Side-chain changes in a minibinder against a bacterial Band 7 domain-containing protein

The target is a bacterial Band 7 domain-containing protein, or one domain of it: MAEKALFDGLVVDEQDRPVPTSVVGGAAFYVIDDEGFLRHVESEHIDRQVLAQMAEQIRGNEELISQGTMKILGQEDIFTKAAIEASLRNLDDQFEALMARGIPEDARAWLGMSGFRVVVDLHGDVVRVEQPQAPEEPPEE

The starting binder has 66 residues: SPMFIYLAPIFFFALPLFDKLAEAGMKDKLIDSFQKEIDKIAKEEDPESIEQKQIRKFLIKELEKL

The two are predicted to dock like this:
Amino acid sequence: MAEKALFDGLVVDEQDRPVPTSVVGGAAFYVIDDEGFLRHVESEHIDRQVLAQMAEQIRGNEELISQGTMKILGQEDIFTKAAIEASLRNLDDQFEALMARGIPEDARAWLGMSGFRVVVDLHGDVVRVEQPQAPEEPPEE
Amino acid sequence: SPMFIYLAPIFFFALPLFDKLAEAGMKDKLIDSFQKEIDKIAKEEDPESIEQKQIRKFLIKELEKL
Repeated sequence: MAEKALFDGLVVDEQDRPVPTSVVGGAAFYVIDDEGFLRHVESEHIDRQVLAQMAEQIRGNEELISQGTMKILGQEDIFTKAAIEASLRNLDDQFEALMARGIPEDARAWLGMSGFRVVVDLHGDVVRVEQPQAPEEPPEE
Repeated sequence: SPMFIYLAPIFFFALPLFDKLAEAGMKDKLIDSFQKEIDKIAKEEDPESIEQKQIRKFLIKELEKL
């Protein structure tokens, strides 16, 4: 049972209403409003569904993820490259570490402004994850 | 660009990775490298450059807490 909701501030319901979080007994929950009934969904239930989608994207594009990570770092020494490749082979451990450390509040706010958003249904199932999109098409004149 | 589409997966992957590298003794090297990369593109204002600078700033801030 997680003490933090990984995507706090980034989750909406199917009516585009914010889904807040709550801590009850040391465990974090997403609180979904079902016509006035507040459904408490364990944070891990939603967080793991989102991370499963992220993992699928990484496994389909490992070279792009590796290149992007090395570009952010700005170097390609053998030790660092090996560490990146090892982490890509063990994504479950990487995402357990992410859930344990959390995503900082200012980073979550920035992700949200960039277009990252999680849509959930009444049952706490992730309907879709919206992510930053390609640049807008130029306006037609 | 393909990197722009994968921004979130890259960031979520990078956070715990760089924590582990810092714990292995690379903290100062990582901070220095991120700052140098920010400086190289300091004046670039395209969306990808803005995102890369912002990601590096978040990573520096997180590493400084360790």

All complexes described here are computed models, and the outcomes drawn from them are predictions rather than measurements.

Round 1 makes the change R56->Q in the binder's third helix, and the variant ranks far lower than the starting design, which remains the incumbent. R56 hydrogen-bonds to the backbone of target K71 and I72 and rests against I72. Glutamine keeps only the bond to I72, suggesting that arginine's reach and multiple donors suit this stretch of backbone.

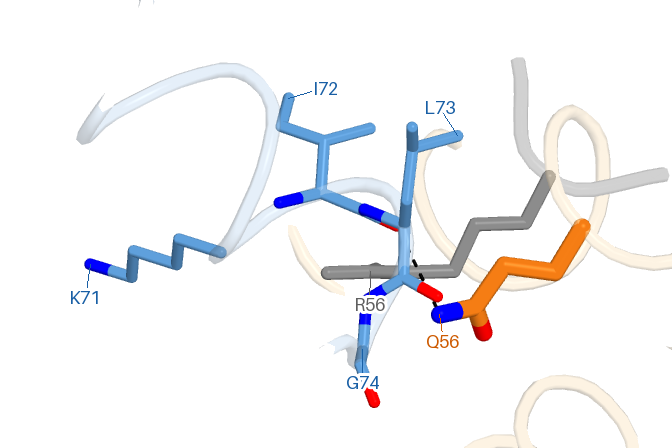
R56->Q beside target K71, I72 and L73, with the old side chain in gray, the new one in orange and target residues in blue. These views use one predicted model apiece and draw its polar contacts as dashes; only those that persist from model to model count as bonds in the text.

Round 2, M3->S in the binder's N-terminal loop, is predicted to be harmful. Methionine only grazes target G68, and serine makes no lasting contact. The cost may be indirect, since binder L7 and E51 lose target W110, although binder F11 gains it.

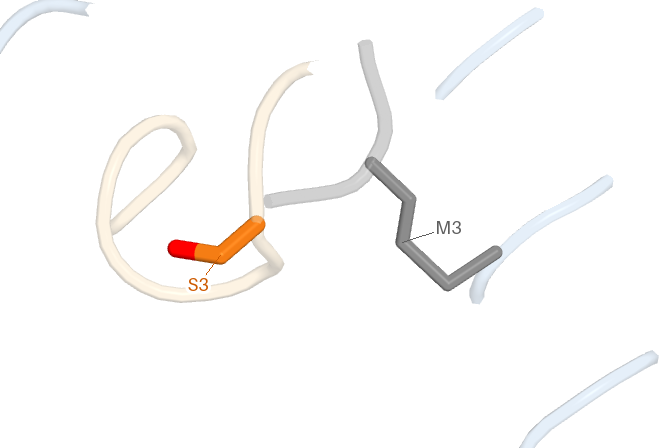
M3->S, with the old binder overlaid on the new pose and no target residue near enough to draw.

In round 3, M3->Q/F11->Y scores far below the incumbent. F11, in the binder's first helix, lies against target A107 and L111, where an added hydroxyl might be poorly accommodated. However, the variant cannot be placed reliably on the target, and neither change is tested alone.

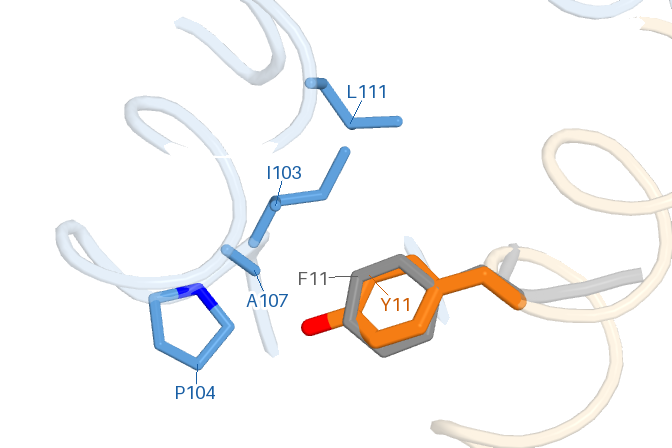
F11->Y near target I103, P104, A107 and L111.

Round 4 tests L59->V in the third helix, and predicted affinity is lower. Leucine brushes target I72, while valine brushes target L73. The binder shifts and its Y6 loses target N61 and L64, so leucine may help position the helices despite making little direct contact.

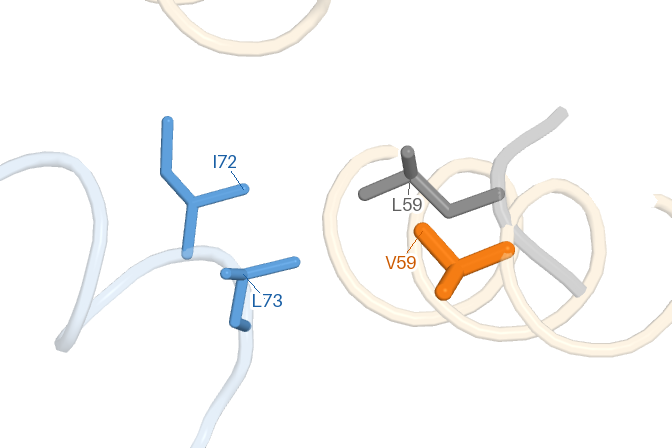
L59->V beside target I72 and L73.

Round 5, E37->L in the second helix, is predicted to be very harmful. Glutamate sits against G74 in a target loop, whereas the leucine variant yields no dependable binding arrangement. A polar side chain may be better suited to the backbone there.

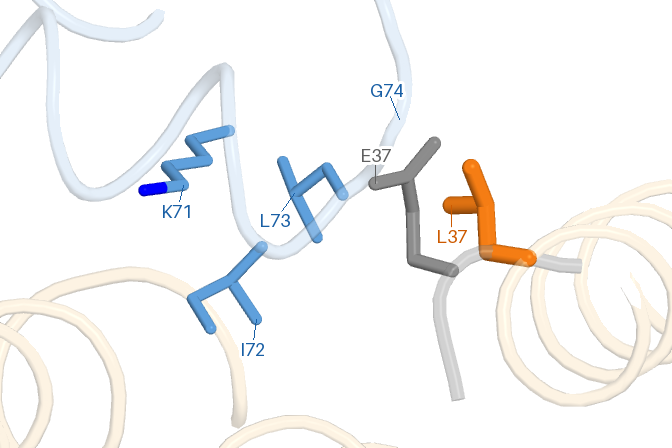
E37->L alongside target K71 through G74.

Round 6 combines M3->E/E37->Y and ranks far lower. Binder E3 forms a salt bridge with target K71, but Y37 loses the contact with target G74, and binder R56 loses its hydrogen bond to target I72. These losses may outweigh the new charge pair, though the two changes cannot be judged separately.

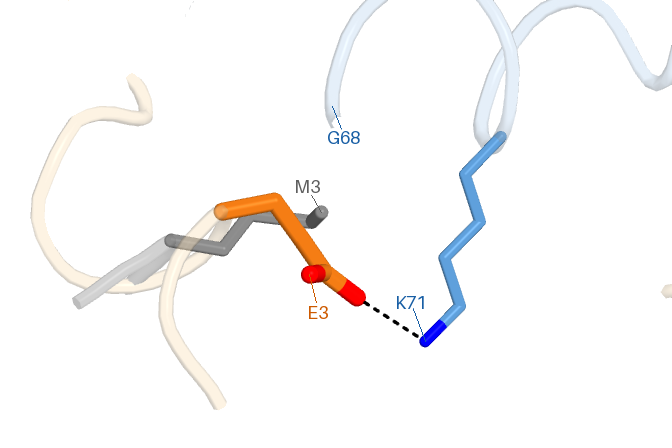
M3->E near target G68 and K71.

With F13->I in the first helix, round 7 gives much lower predicted affinity. The phenyl ring nestles among target I65, I84, S87, L88, L91 and Q94. Isoleucine retains the backbone hydrogen bond to Q94 but packs only against target I58 and L88, probably leaving this largely hydrophobic pocket underfilled.

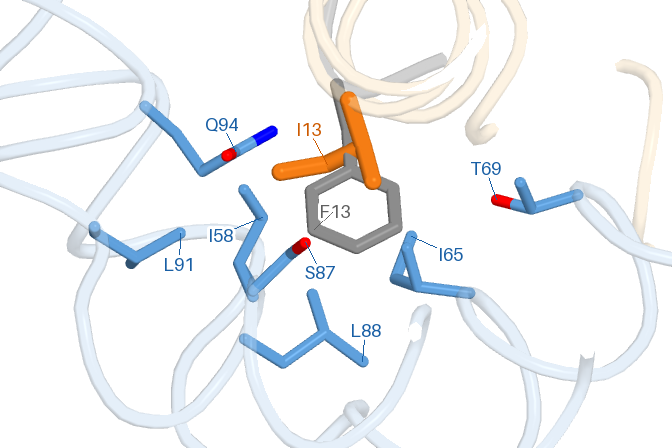
F13->I among target I58, I65, S87, L88, L91 and Q94.

Round 8 introduces L17->A one helical turn along and scores below the incumbent. Leucine covers target A83 and I84, while alanine reaches only A83. The binder also moves, pulling its Y6 off target N61 and L64, which suggests that leucine's nonpolar bulk helps seat the first helix.

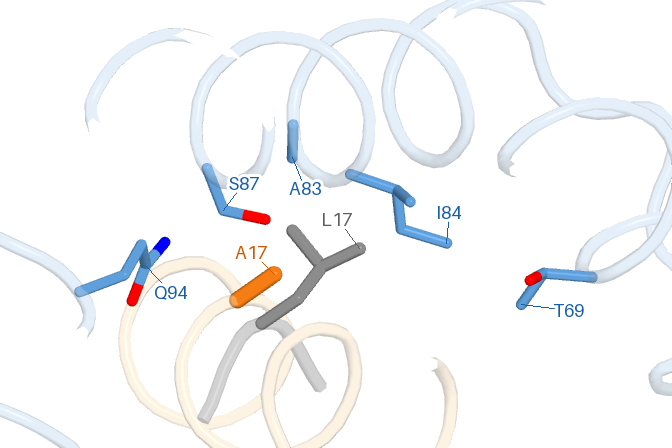
L17->A near target A83, I84 and S87.

In round 9, E37->S ranks lower. Serine still touches target G74, so the local contacts do not explain the result. Farther away, binder Y6 trades target N61 and L64 for G68 and I72. The penalty is milder than with leucine, consistent with a preference for polarity at position 37.

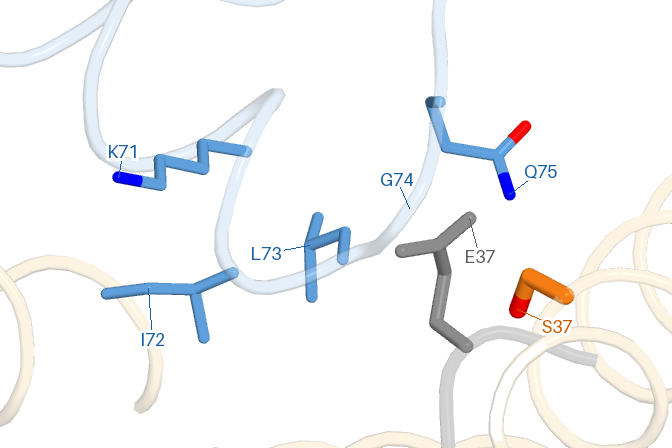
E37->S alongside target K71 through Q75.

Round 10, F4->W/K20->S, is predicted to be strongly harmful. At opposite ends of the first helix, F4 contacts target P132 and Q133, and K20 hydrogen-bonds to target Q94. The variant has no reliable modelled placement, so the effects of a larger ring and a shorter donor cannot be told apart.

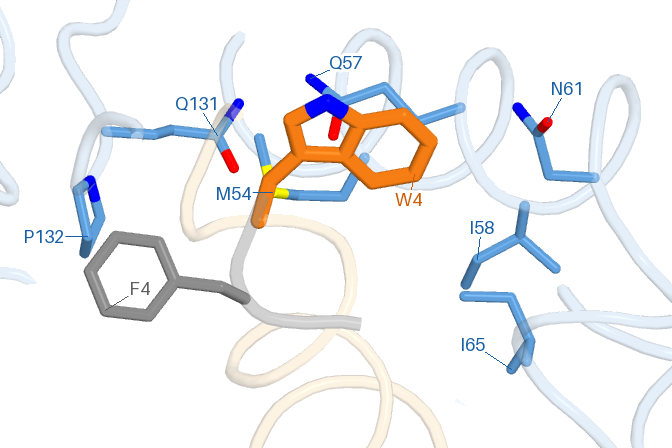
F4->W overlaid on the earlier design's pose, near target Q57, N61, Q131 and P132.

Round 11 tests K20->G alone, which scores far below the incumbent. Again no trustworthy complex emerges. Glycine removes the side chain that bonds to target Q94 and tends to destabilize helices, and either effect could contribute.

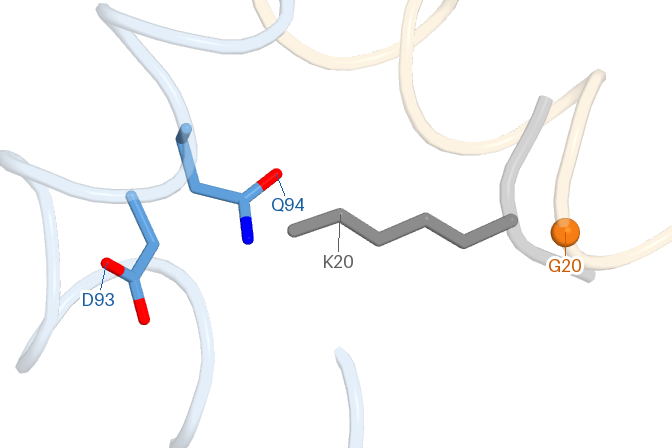
K20->G beside target D93 and Q94.

In round 12, F34->M in the second helix is predicted to be helpful, and the variant becomes the incumbent. Phenylalanine touches target I72 and L73, and methionine keeps only L73. Nearby, binder K29 and L30 gain target Q75, and binder S33 gains target G74, although the first helix sheds some contacts. The flexible methionine may let the second helix settle against this target loop.

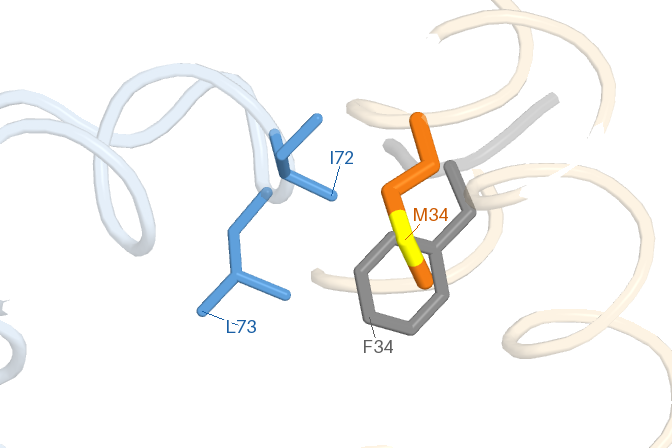
F34->M beside target I72 and L73.

Round 13 adds F12->H to the new incumbent, and predicted affinity is lower. Phenylalanine projects from the first helix into a hydrophobic cluster of target F7, M54, L98 and I103. Histidine holds no stable contact, and neighbouring binder F13 loses target S87 and L88. The smaller, polar ring is probably a poor match for this greasy surface.

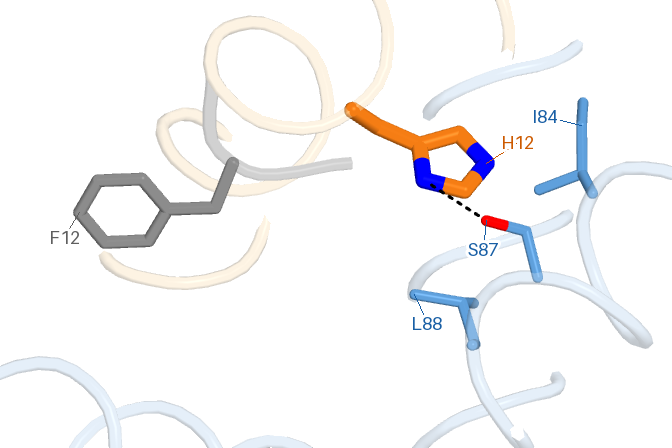
F12->H, with the old binder overlaid on the new pose and target I84, S87 and L88 drawn.

Round 14, E51->M in the third helix, ranks higher and is carried forward with M34. In the incumbent, glutamate has no persistent target partner. Methionine lies against target W110 and P132, whose rings plausibly favor a nonpolar chain over a carboxylate. Binder F4 also gains P132, and binder M3 gains target G68 and K71.

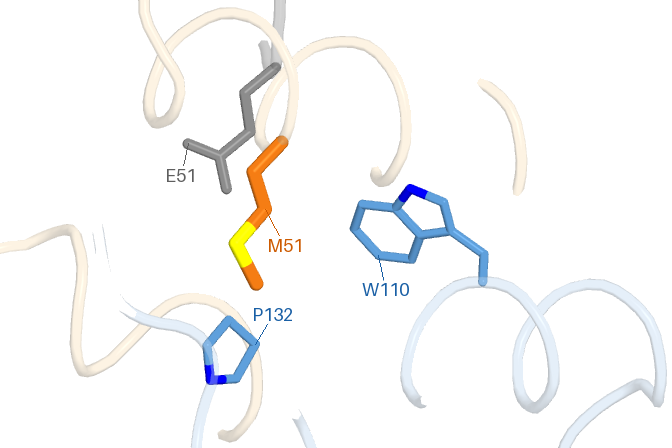
E51->M near target W110 and P132.

Round 15 makes the change L17->N, which is predicted to be harmful. Leucine now only skims target A83, I84, S87 and Q94. Asparagine hydrogen-bonds to Q94, but the binder shifts and its M3 and F4 lose their newly gained contacts. As with alanine, removing nonpolar bulk here appears to unsettle the first helix.

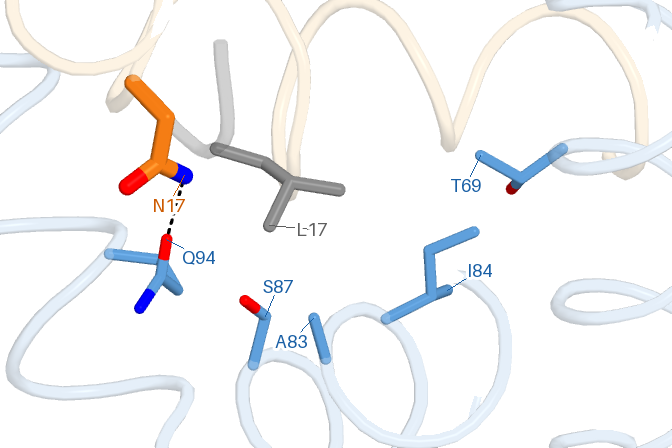
L17->N near target A83, I84, S87 and Q94.

In round 16, A8->I/F18->I in the first helix scores above the incumbent, and both changes are kept. Alanine scarcely reaches target F116 and Q131, whereas I8 fits against target L111, F116 and P132. Position 18 goes from resting on target L73 to grazing it. Fuller hydrophobic packing at position 8 is a plausible explanation, but neither change is isolated.

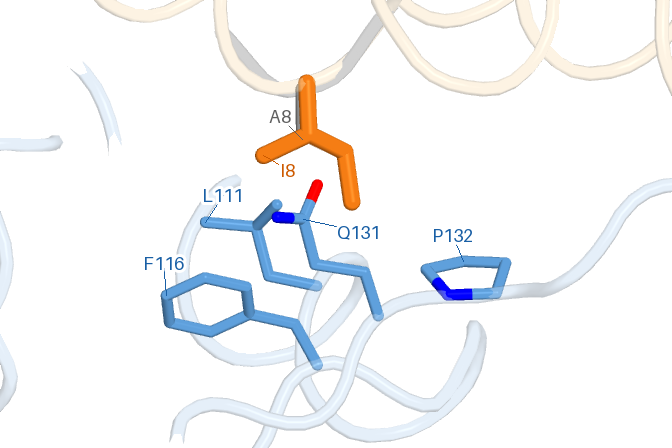
A8->I among target L111, F116, Q131 and P132.

The best design overall carries A8->I/F18->I/F34->M/E51->M and ranks far higher than the start, with a confidently modelled interface. Its sequence is: SPMFIYLIPIFFFALPLIDKLAEAGMKDKLIDSMQKEIDKIAKEEDPESIMQKQIRKFLIKELEKL

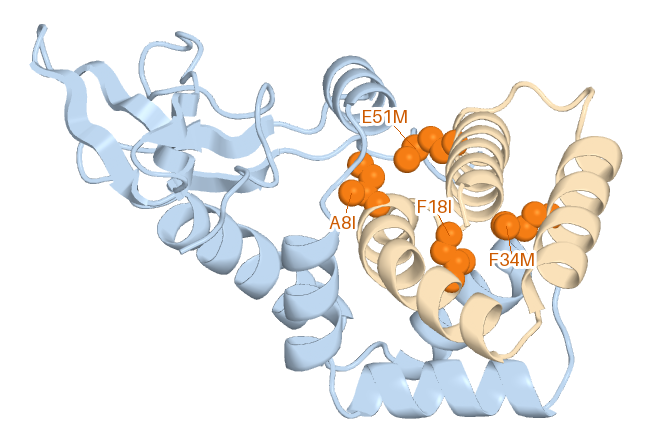
The whole final complex, with the target in pale blue, the binder in pale orange and side chains that differ from the start as orange spheres.

Against this target, the predictions favor a binder whose first helix presents a broad hydrophobic face. Binder F12 fills the cluster around target M54 and L98, binder F13 occupies the pocket by target L88 and L91, and leucine suits position 17. Isoleucines at binder positions 8 and 18 are favored as a pair. On the other helices, methionine is preferred at position 34, against target L73, and at position 51, against target W110 and P132.

Around this core, the models favor long polar side chains on the binder: R56 for the backbone of target K71 and I72, K20 for target Q94, and E37 beside target G74. They disfavor shortening these residues, placing leucine at position 37, or giving up the phenyl rings at positions 12 and 13. They also disfavor trimming binder M3, L17 or L59, even where direct contact with the target is light.